# Minibinder swaps against a thioesterase family protein

Target, a thioesterase family protein: MGRESDGRYVVEVGVRWSDLDLFGHVNNTRTLTLLEEARVDWMFVDAVDRGTEGLSRGVVVAGIRIDYRRPITFPGPVSVSMGVTALGAASFTVDYLVHQGAELVVTGSSSLVPIDPQTARPRRLDATERAYLGRFIPAEPVGAVGVRSAARGSATP

Starting minibinder: SNNMAKAVMRFEKRKGKRKAILTVEMSDGSTIELTYMGELVDQFREPYERGDIEALKRQIEEIIKAVNGSDDEVEELEIIDEEDDDN

Backbone model:
């Protein structure tokens, strides 16, 4: 179970020996799964617990950017810290900071689109969802240029 | 609509710092961009240097499946080698 801390949602995730590759590092594809598990705890557990049920009904990943800065090793845990760096009418961006001890091992972002589960079409965020996500927008955004750069990179083609 | 992804793998080395940047456009229009730094580059550099392009495609297909459960196959893999090697 994660917790809100300094305008971010923070989840501690365990590292299992079965997550390791032959070099004793967490497999890079397992890292993606760990981030998803953390986001699910945030949006399927915490959001619902605070009266925001829409996000648990369908959100798809339209884009993902991950920087694998250092290997993740056994044992854990790792700390996955998440915030909202962009909030549009029908999309939002989550950023990730992953620490193992004092080491920043992974950074990244996900571009997320809420969907209507019956039609599978994109839908707009409602007021309750926008208010909830707004809780996690940092008061002094680190790399506001970085947020625009991430969006610009996605739109380049 | 054939569940085919297009991938670009870019290798960079600037001031001794190595990166591998993988970008993937999946058949549903979603995108993946992964940057691997330092020793993490070697998992892609080694098969590239020995010419094992199919190993690279298989690794990328595993990544695609991990992101969203997609079974997209890598139809096109472009490799851009921009390392400032050998000085």
């Amino acid at each position: 179970m994660g917790r809100e801390s300094d305008g971010r949602y923070v989840v501690e995730v365990g590292v299992r020996w079965s997550d390791l590759d032959l070099f004793g590092h967490v497999n890079n594809t397992r890292t993606l799964t760990l981030l998803e598990e953390a986001r699910v705890d945030w949006m399927f557990v915490d959001a619902v617990d605070r009266g925001t049920e829409g996000l648990s009904r369908g959100v798809v990943v339209a884009g993902i950017r991950i920087d694998y800065r250092r290997p993740i090793t056994f044992p854990g845990p790792v700390s996955v810290s998440m915030g909202v760096t962009a909030l549009g009418a029908a999309s939002f961006t989550v950023d990730y900071l992953v620490h193992q001890g004092a080491e920043l091992v992974v950074t990244g972002s996900s571009s997320l689109v809420p969907i209507d589960p019956q039609t599978a079409r994109p839908r707009r965020l409602d007021a309750t969802e926008r208010a909830y996500l707004g809780r996690f927008i940092p008061a002094e955004p680190v790399g506001a240029v970085g947020v625009r750069s991430a969006a610009r990179g996605s739109a380049t083609p | 609509s054939n569940n085919m992804a297009k991938a670009v793998m870019r290798f960079e080395k600037r001031k001794g710092k190595r990166k591998a940047i993988l970008t993937v456009e999946m058949s549903d229009g979603s995108t993946i961009e992964l940057t691997y730094m330092g020793e993490l580059v070697d998992q892609f550099r080694e098969p590239y240097e020995r010419g094992d392009i199919e190993a690279l495609k298989r690794q990328i297909e595993e990544i695609i499946k991990a992101v969203n459960g997609s079974d997209d196959e890598v139809e096109e893999l472009e490799i851009i080698d921009e390392e400032d090697d050998d000085n």

All structures and outcomes described here were computed predictions, with no binding measurements behind them.

## p.Ile63Gln

Binder Ile63, in helix 2, rested against target Thr29. With glutamine in its place, the modelled interface deteriorated, and the starting design remained the running best. Gln63 only grazed target Asn28, Thr29, Leu32 and Tyr68. A polar amide probably suited this spot less than a hydrophobic side chain, and a new hydrogen bond from binder Thr35 to target Asp67 did not compensate.

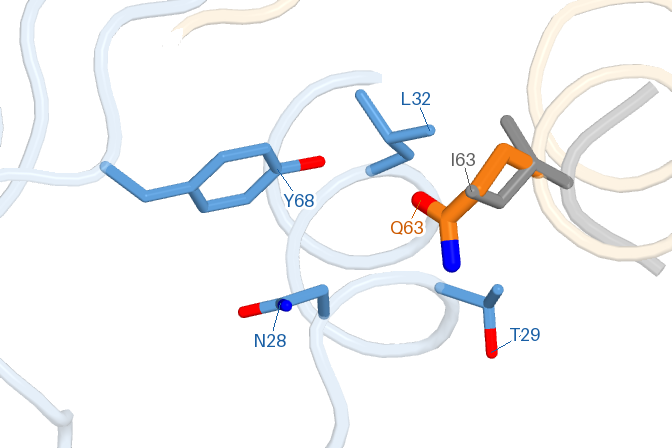
Close-up of p.Ile63Gln, with the old side chain gray, the new one orange, and target Asn28, Thr29, Leu32 and Tyr68 blue. Throughout, dashed lines are the polar contacts of just the one model drawn; the discussion ignores those that don't recur across predictions.

## p.Met37Glu

In strand 3, binder Met37 touched target Asp67 and Arg69 and hydrogen-bonded to Tyr68, backbone to backbone. Swapping in glutamate left the modelled interface essentially unchanged, so methionine stayed. Glu37 kept the backbone bond and formed a salt bridge with Arg69 but lost the Asp67 contact, perhaps an even trade.

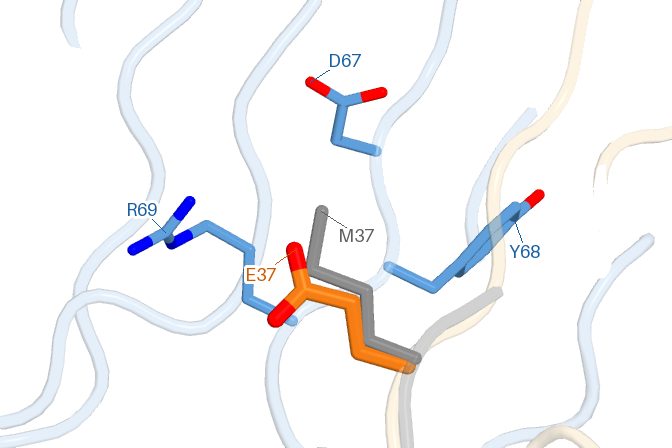
The p.Met37Glu swap beside target Asp67, Tyr68 and Arg69.

## p.Leu34Lys

This variant put lysine at binder Leu34, a strand 3 residue lying against target Ile66 and Tyr68. The modelled interface deteriorated sharply, and the swap was dropped. The binder could no longer be placed reliably on the target, likely because burying a charge against that hydrophobic surface was costly.

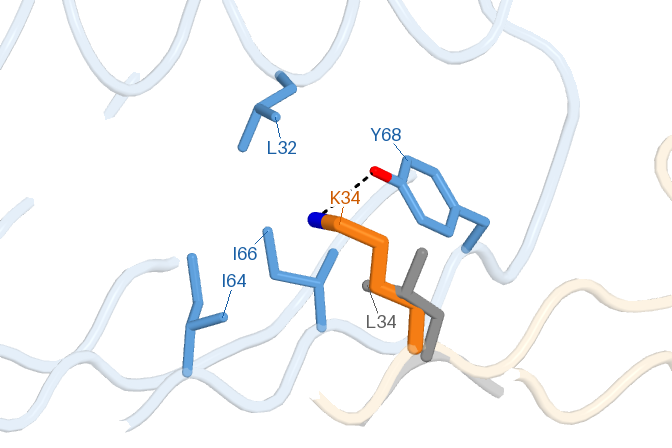
The p.Leu34Lys swap with target Leu32, Ile64, Ile66 and Tyr68.

## p.Leu34Val

Valine next replaced the same binder leucine over target Ile66 and Tyr68. The modelled interface deteriorated, and leucine was retained. Val34 still reached both residues, but its shorter side chain presumably filled the space less well.

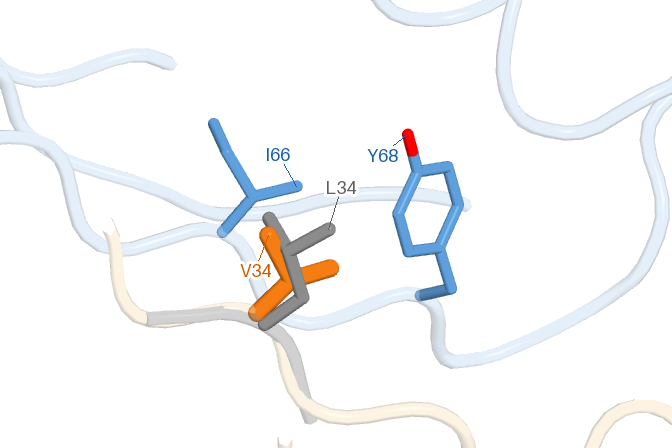
The p.Leu34Val swap against target Ile66 and Tyr68.

## p.Leu34Trp

Binder Leu34, the partner of target Ile66 and Tyr68, was then exchanged for tryptophan. The modelled interface deteriorated severely, leaving the running best as it was. No dependable binding arrangement emerged. Tryptophan's large ring probably did not fit, suggesting that size mattered alongside hydrophobicity.

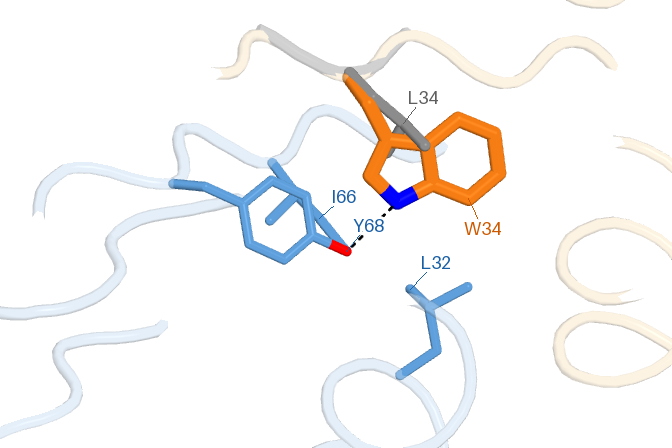
The p.Leu34Trp swap with target Leu32, Ile66 and Tyr68.

## p.Thr35Val

Binder Thr35, in strand 3, paired its backbone with target Ile66 and Tyr68 and touched Asp67. With valine there, the modelled interface held about level, and the swap was not adopted. Val35 preserved those contacts, while binder Glu39 picked up target His25 and binder Val67 picked up target Val61. Valine's similar beta-branched shape may explain the tolerance.

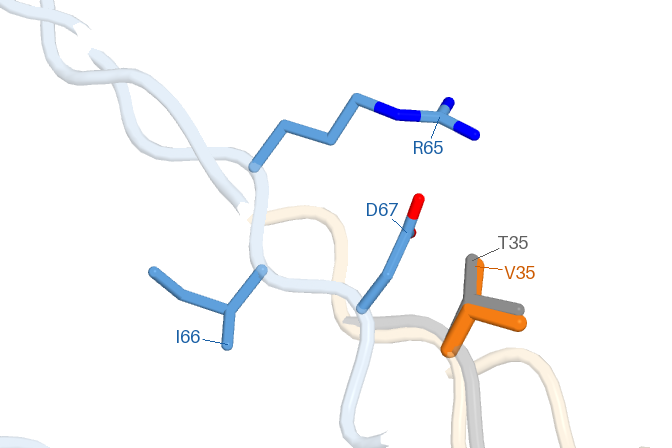
The p.Thr35Val swap near target Arg65, Ile66 and Asp67.

## p.Ile32Leu

Leucine replaced binder Ile32, which sat in strand 3 against target Ile64. The modelled interface improved, making this variant the running best. The leucine still met Ile64. Binder Asn68 now touched target Val61 and hydrogen-bonded to its backbone, while binder Val67 lost contact with target Ile64. The different branching may have let neighbouring residues settle differently.

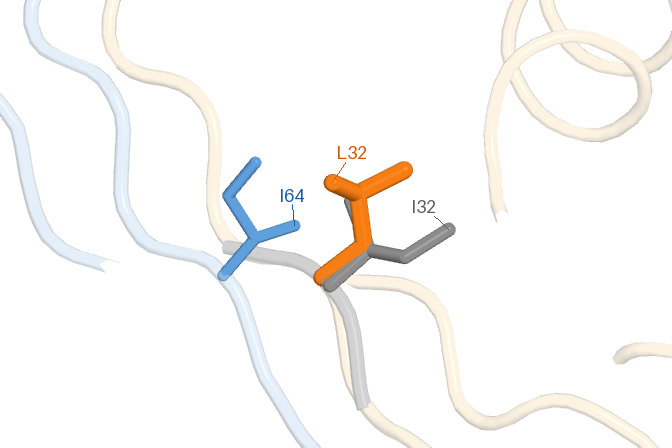
The p.Ile32Leu swap against target Ile64.

## p.Thr35Lys

On the new running best, lysine replaced binder Thr35, which contacted target Asp67 between backbone bonds to Ile66 and Tyr68. The modelled interface deteriorated, so threonine stayed. Lys35 kept these contacts without forming a salt bridge to Asp67, and binder Asn68 let go of target Val61. Given the tolerance of valine, this position may have preferred beta-branched residues, which generally suit strands.

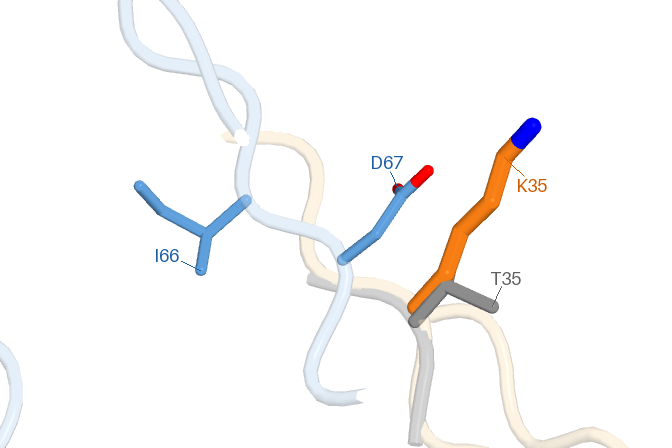
The p.Thr35Lys swap beside target Ile66 and Asp67.

## p.Asn68Asp

Binder Asn68, the loop residue touching target Val61 and hydrogen-bonding to its backbone, became aspartate. The modelled interface deteriorated markedly, and the variant was set aside. Asp68 made no lasting contact with the target. A plausible cause was that the charged carboxylate, unlike the amide, could not donate a hydrogen bond to a backbone carbonyl.

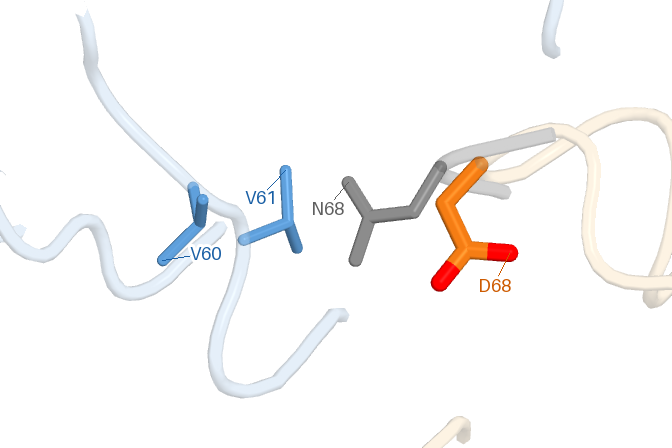
The p.Asn68Asp swap near target Val60 and Val61.

## p.Met37Glu with binder Leu32

Glutamate was tried again at binder Met37, which still lay against target Asp67 and Arg69 and paired with the Tyr68 backbone. The modelled interface deteriorated steeply, and methionine was kept. Glu37 retained the backbone bond and touched Arg69, but lost Asp67 and formed no salt bridge this time. Binder Asn68 also lost target Val61, although binder Val67 gained target Leu32. The missing salt bridge and loop contact may explain the difference from the earlier attempt.

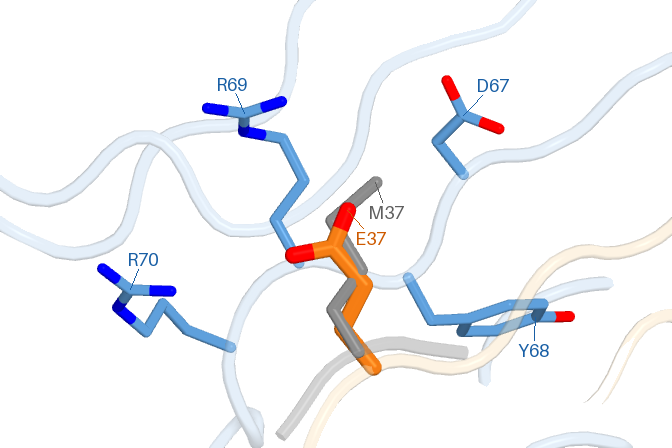
The p.Met37Glu swap with target Asp67, Tyr68, Arg69 and Arg70.

## p.Glu33Leu

Binder Glu33, in strand 3, made backbone bonds to target Ile64 and Ile66 and leaned on Arg65, forming a salt bridge. A swap to leucine made little difference to the modelled interface and was not carried forward. Leu33 kept everything except the salt bridge, suggesting that backbone pairing and packing mattered more here than charge.

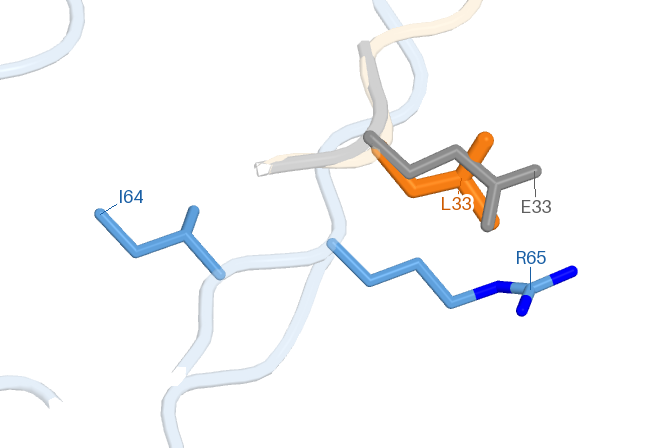
The p.Glu33Leu swap beside target Ile64 and Arg65.

## p.Tyr36Phe

In the running best, binder Tyr36 of strand 3 nestled against target Asn28 and Tyr68 and hydrogen-bonded to Asn28. When phenylalanine replaced it, the modelled interface improved, and this variant took over as the running best. Phe36 touched both residues without the hydrogen bond, and binder Asn68 lost its hold on target Val61. These losses did not explain the gain; possibly the hydroxyl had cost more to bury than its bond returned.

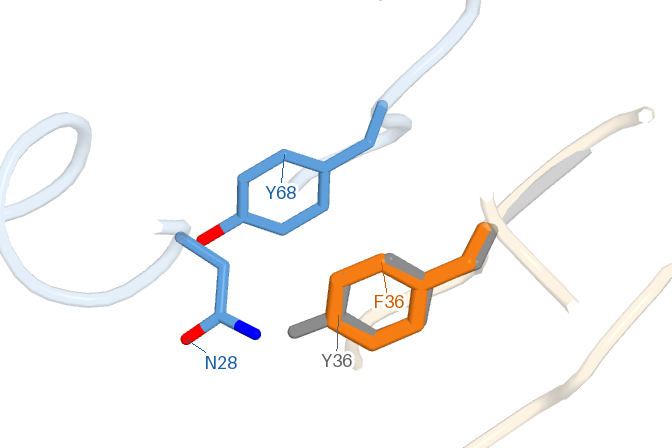
The p.Tyr36Phe swap against target Asn28 and Tyr68.

## p.Phe36Met

Binder Phe36, in contact with target Asn28 and Tyr68, was changed to methionine. The modelled interface deteriorated greatly, so phenylalanine remained. The variant's position on the target became uncertain. Since both tyrosine and phenylalanine had been accommodated, the site probably needed a flat aromatic ring that a flexible chain could not mimic.

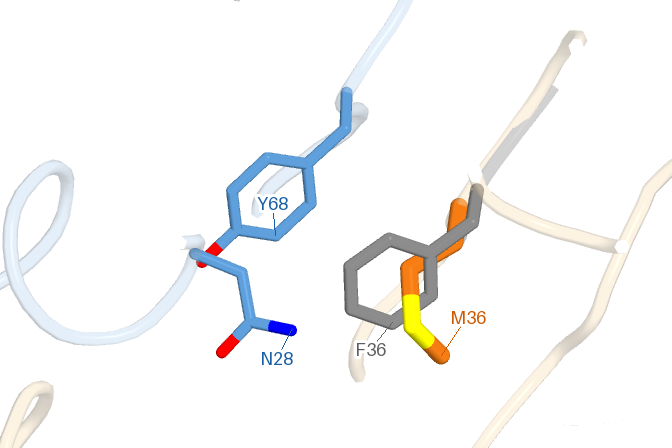
The p.Phe36Met variant superimposed on the earlier design's pose, with target Asn28 and Tyr68.

## p.Leu32Ile

This swap returned binder Leu32, resting on target Ile64, to the original isoleucine while keeping Phe36. The modelled interface improved, and the variant became the running best. Ile32 still touched Ile64, and binder Ile63 lost a contact with target Asn28. The contacts offered no clear explanation, but the preferred isomer apparently depended on whether binder position 36 held tyrosine or phenylalanine.

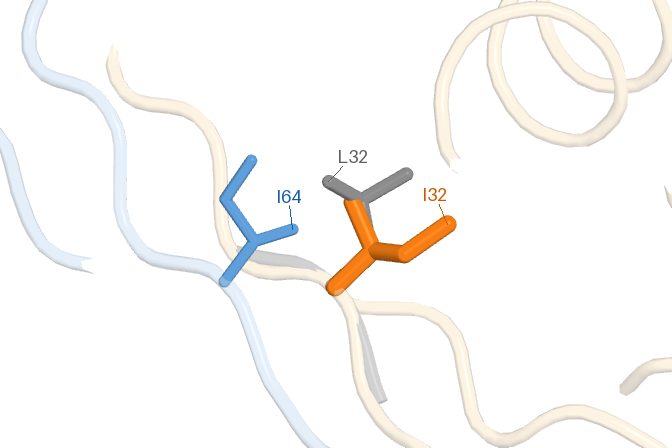
The p.Leu32Ile swap against target Ile64.

## p.Leu34Val with binder Phe36

Binder Leu34 by now reached target Leu32 as well as Ile66 and Tyr68. On shortening it to valine, the modelled interface deteriorated heavily, and leucine stayed. Val34 kept Ile66 and Tyr68 but missed target Leu32, which binder Val67 touched instead. With more packing to lose, the shorter side chain probably cost more than before.

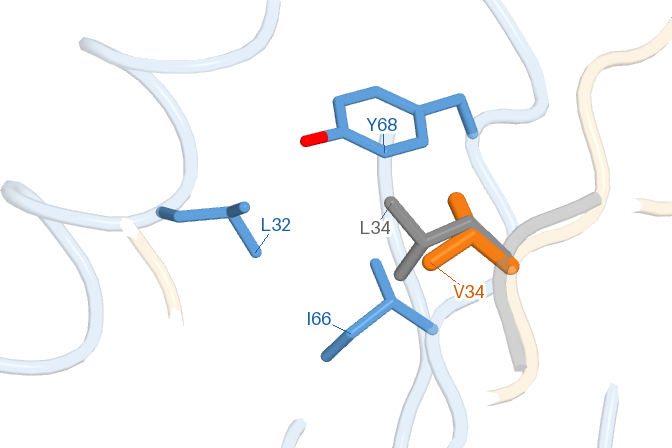
The p.Leu34Val swap with target Leu32, Ile66 and Tyr68.

## p.Glu46Leu

Binder Glu46, in helix 1, had no persistent target contact. With leucine there, the modelled interface was much the same, and the running best stood. Leu46 reached target Phe23, but that contact may have been too peripheral to matter.

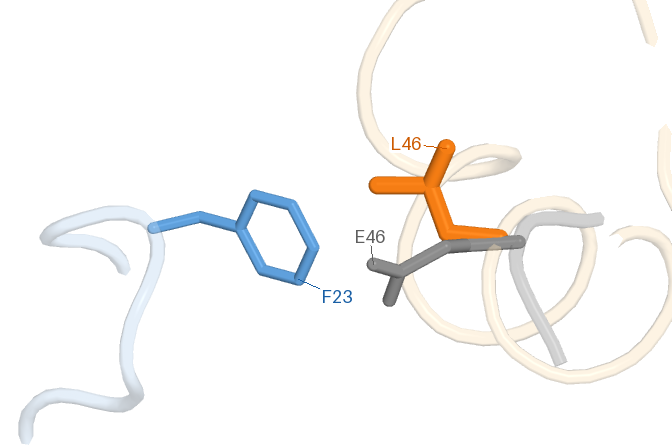
The p.Glu46Leu swap beside target Phe23.

## p.Glu73Lys

Lysine reversed the charge of binder Glu73, a loop residue without a stable target partner. The modelled interface showed no appreciable change, and glutamate was retained. Lys73 found no partner either, presumably lying too far from the target.

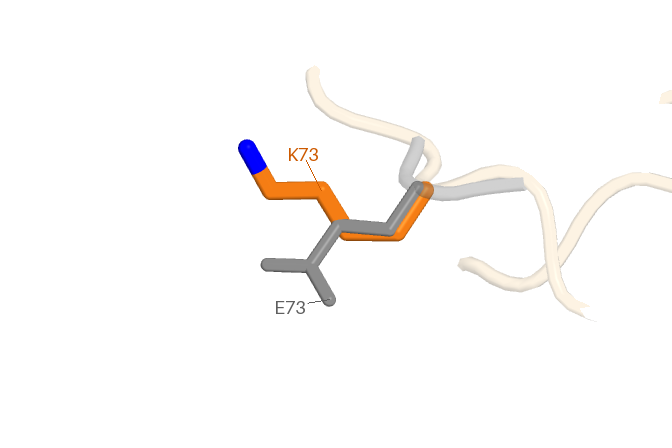
The p.Glu73Lys swap, with no target residue near enough to draw.

## The overall best design

The best design differed from the start only by p.Tyr36Phe, since the swaps at binder position 32 cancelled out. Its modelled interface had improved greatly over the start and was predicted with confidence.

Final sequence: SNNMAKAVMRFEKRKGKRKAILTVEMSDGSTIELTFMGELVDQFREPYERGDIEALKRQIEEIIKAVNGSDDEVEELEIIDEEDDDN

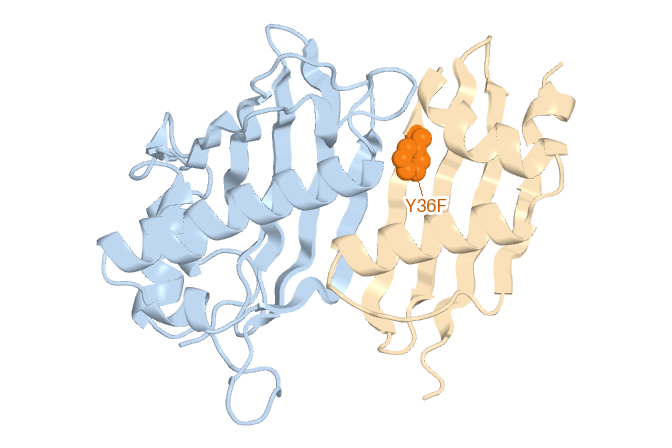
The whole final complex, with the target pale blue, the binder pale orange and the side chain differing from the start as orange spheres.

## What this target wanted from a binder

The predictions favored a binder strand pairing with the target strand from Ala62 to Tyr68, through the backbones of binder positions 31, 33, 35 and 37. Among these, position 33 accepted glutamate or leucine, position 35 suited threonine or valine over lysine, and methionine was safer than glutamate at 37. Salt bridges along this strand brought no clear predicted advantage.

The intervening binder positions called for well-fitted hydrophobic side chains: leucine at 34 against target Leu32, Ile66 and Tyr68, phenylalanine at 36 against target Asn28 and Tyr68, and, alongside that phenylalanine, isoleucine at 32 against target Ile64. Around the strand, binder Leu40 covered target Tyr68, Arg70 and Pro71, while binder Ile63, Ala66 and Val67 added nonpolar packing across target Thr29, Leu32 and Ile64.

The predictions disfavored a charged, smaller or much bulkier residue at binder position 34, loss of the aromatic ring at 36, glutamine at 63, and aspartate at 68 where asparagine had bonded to the target backbone. Because the same swap could fare differently in closely related designs, these preferences were best read in the context of neighbouring residues.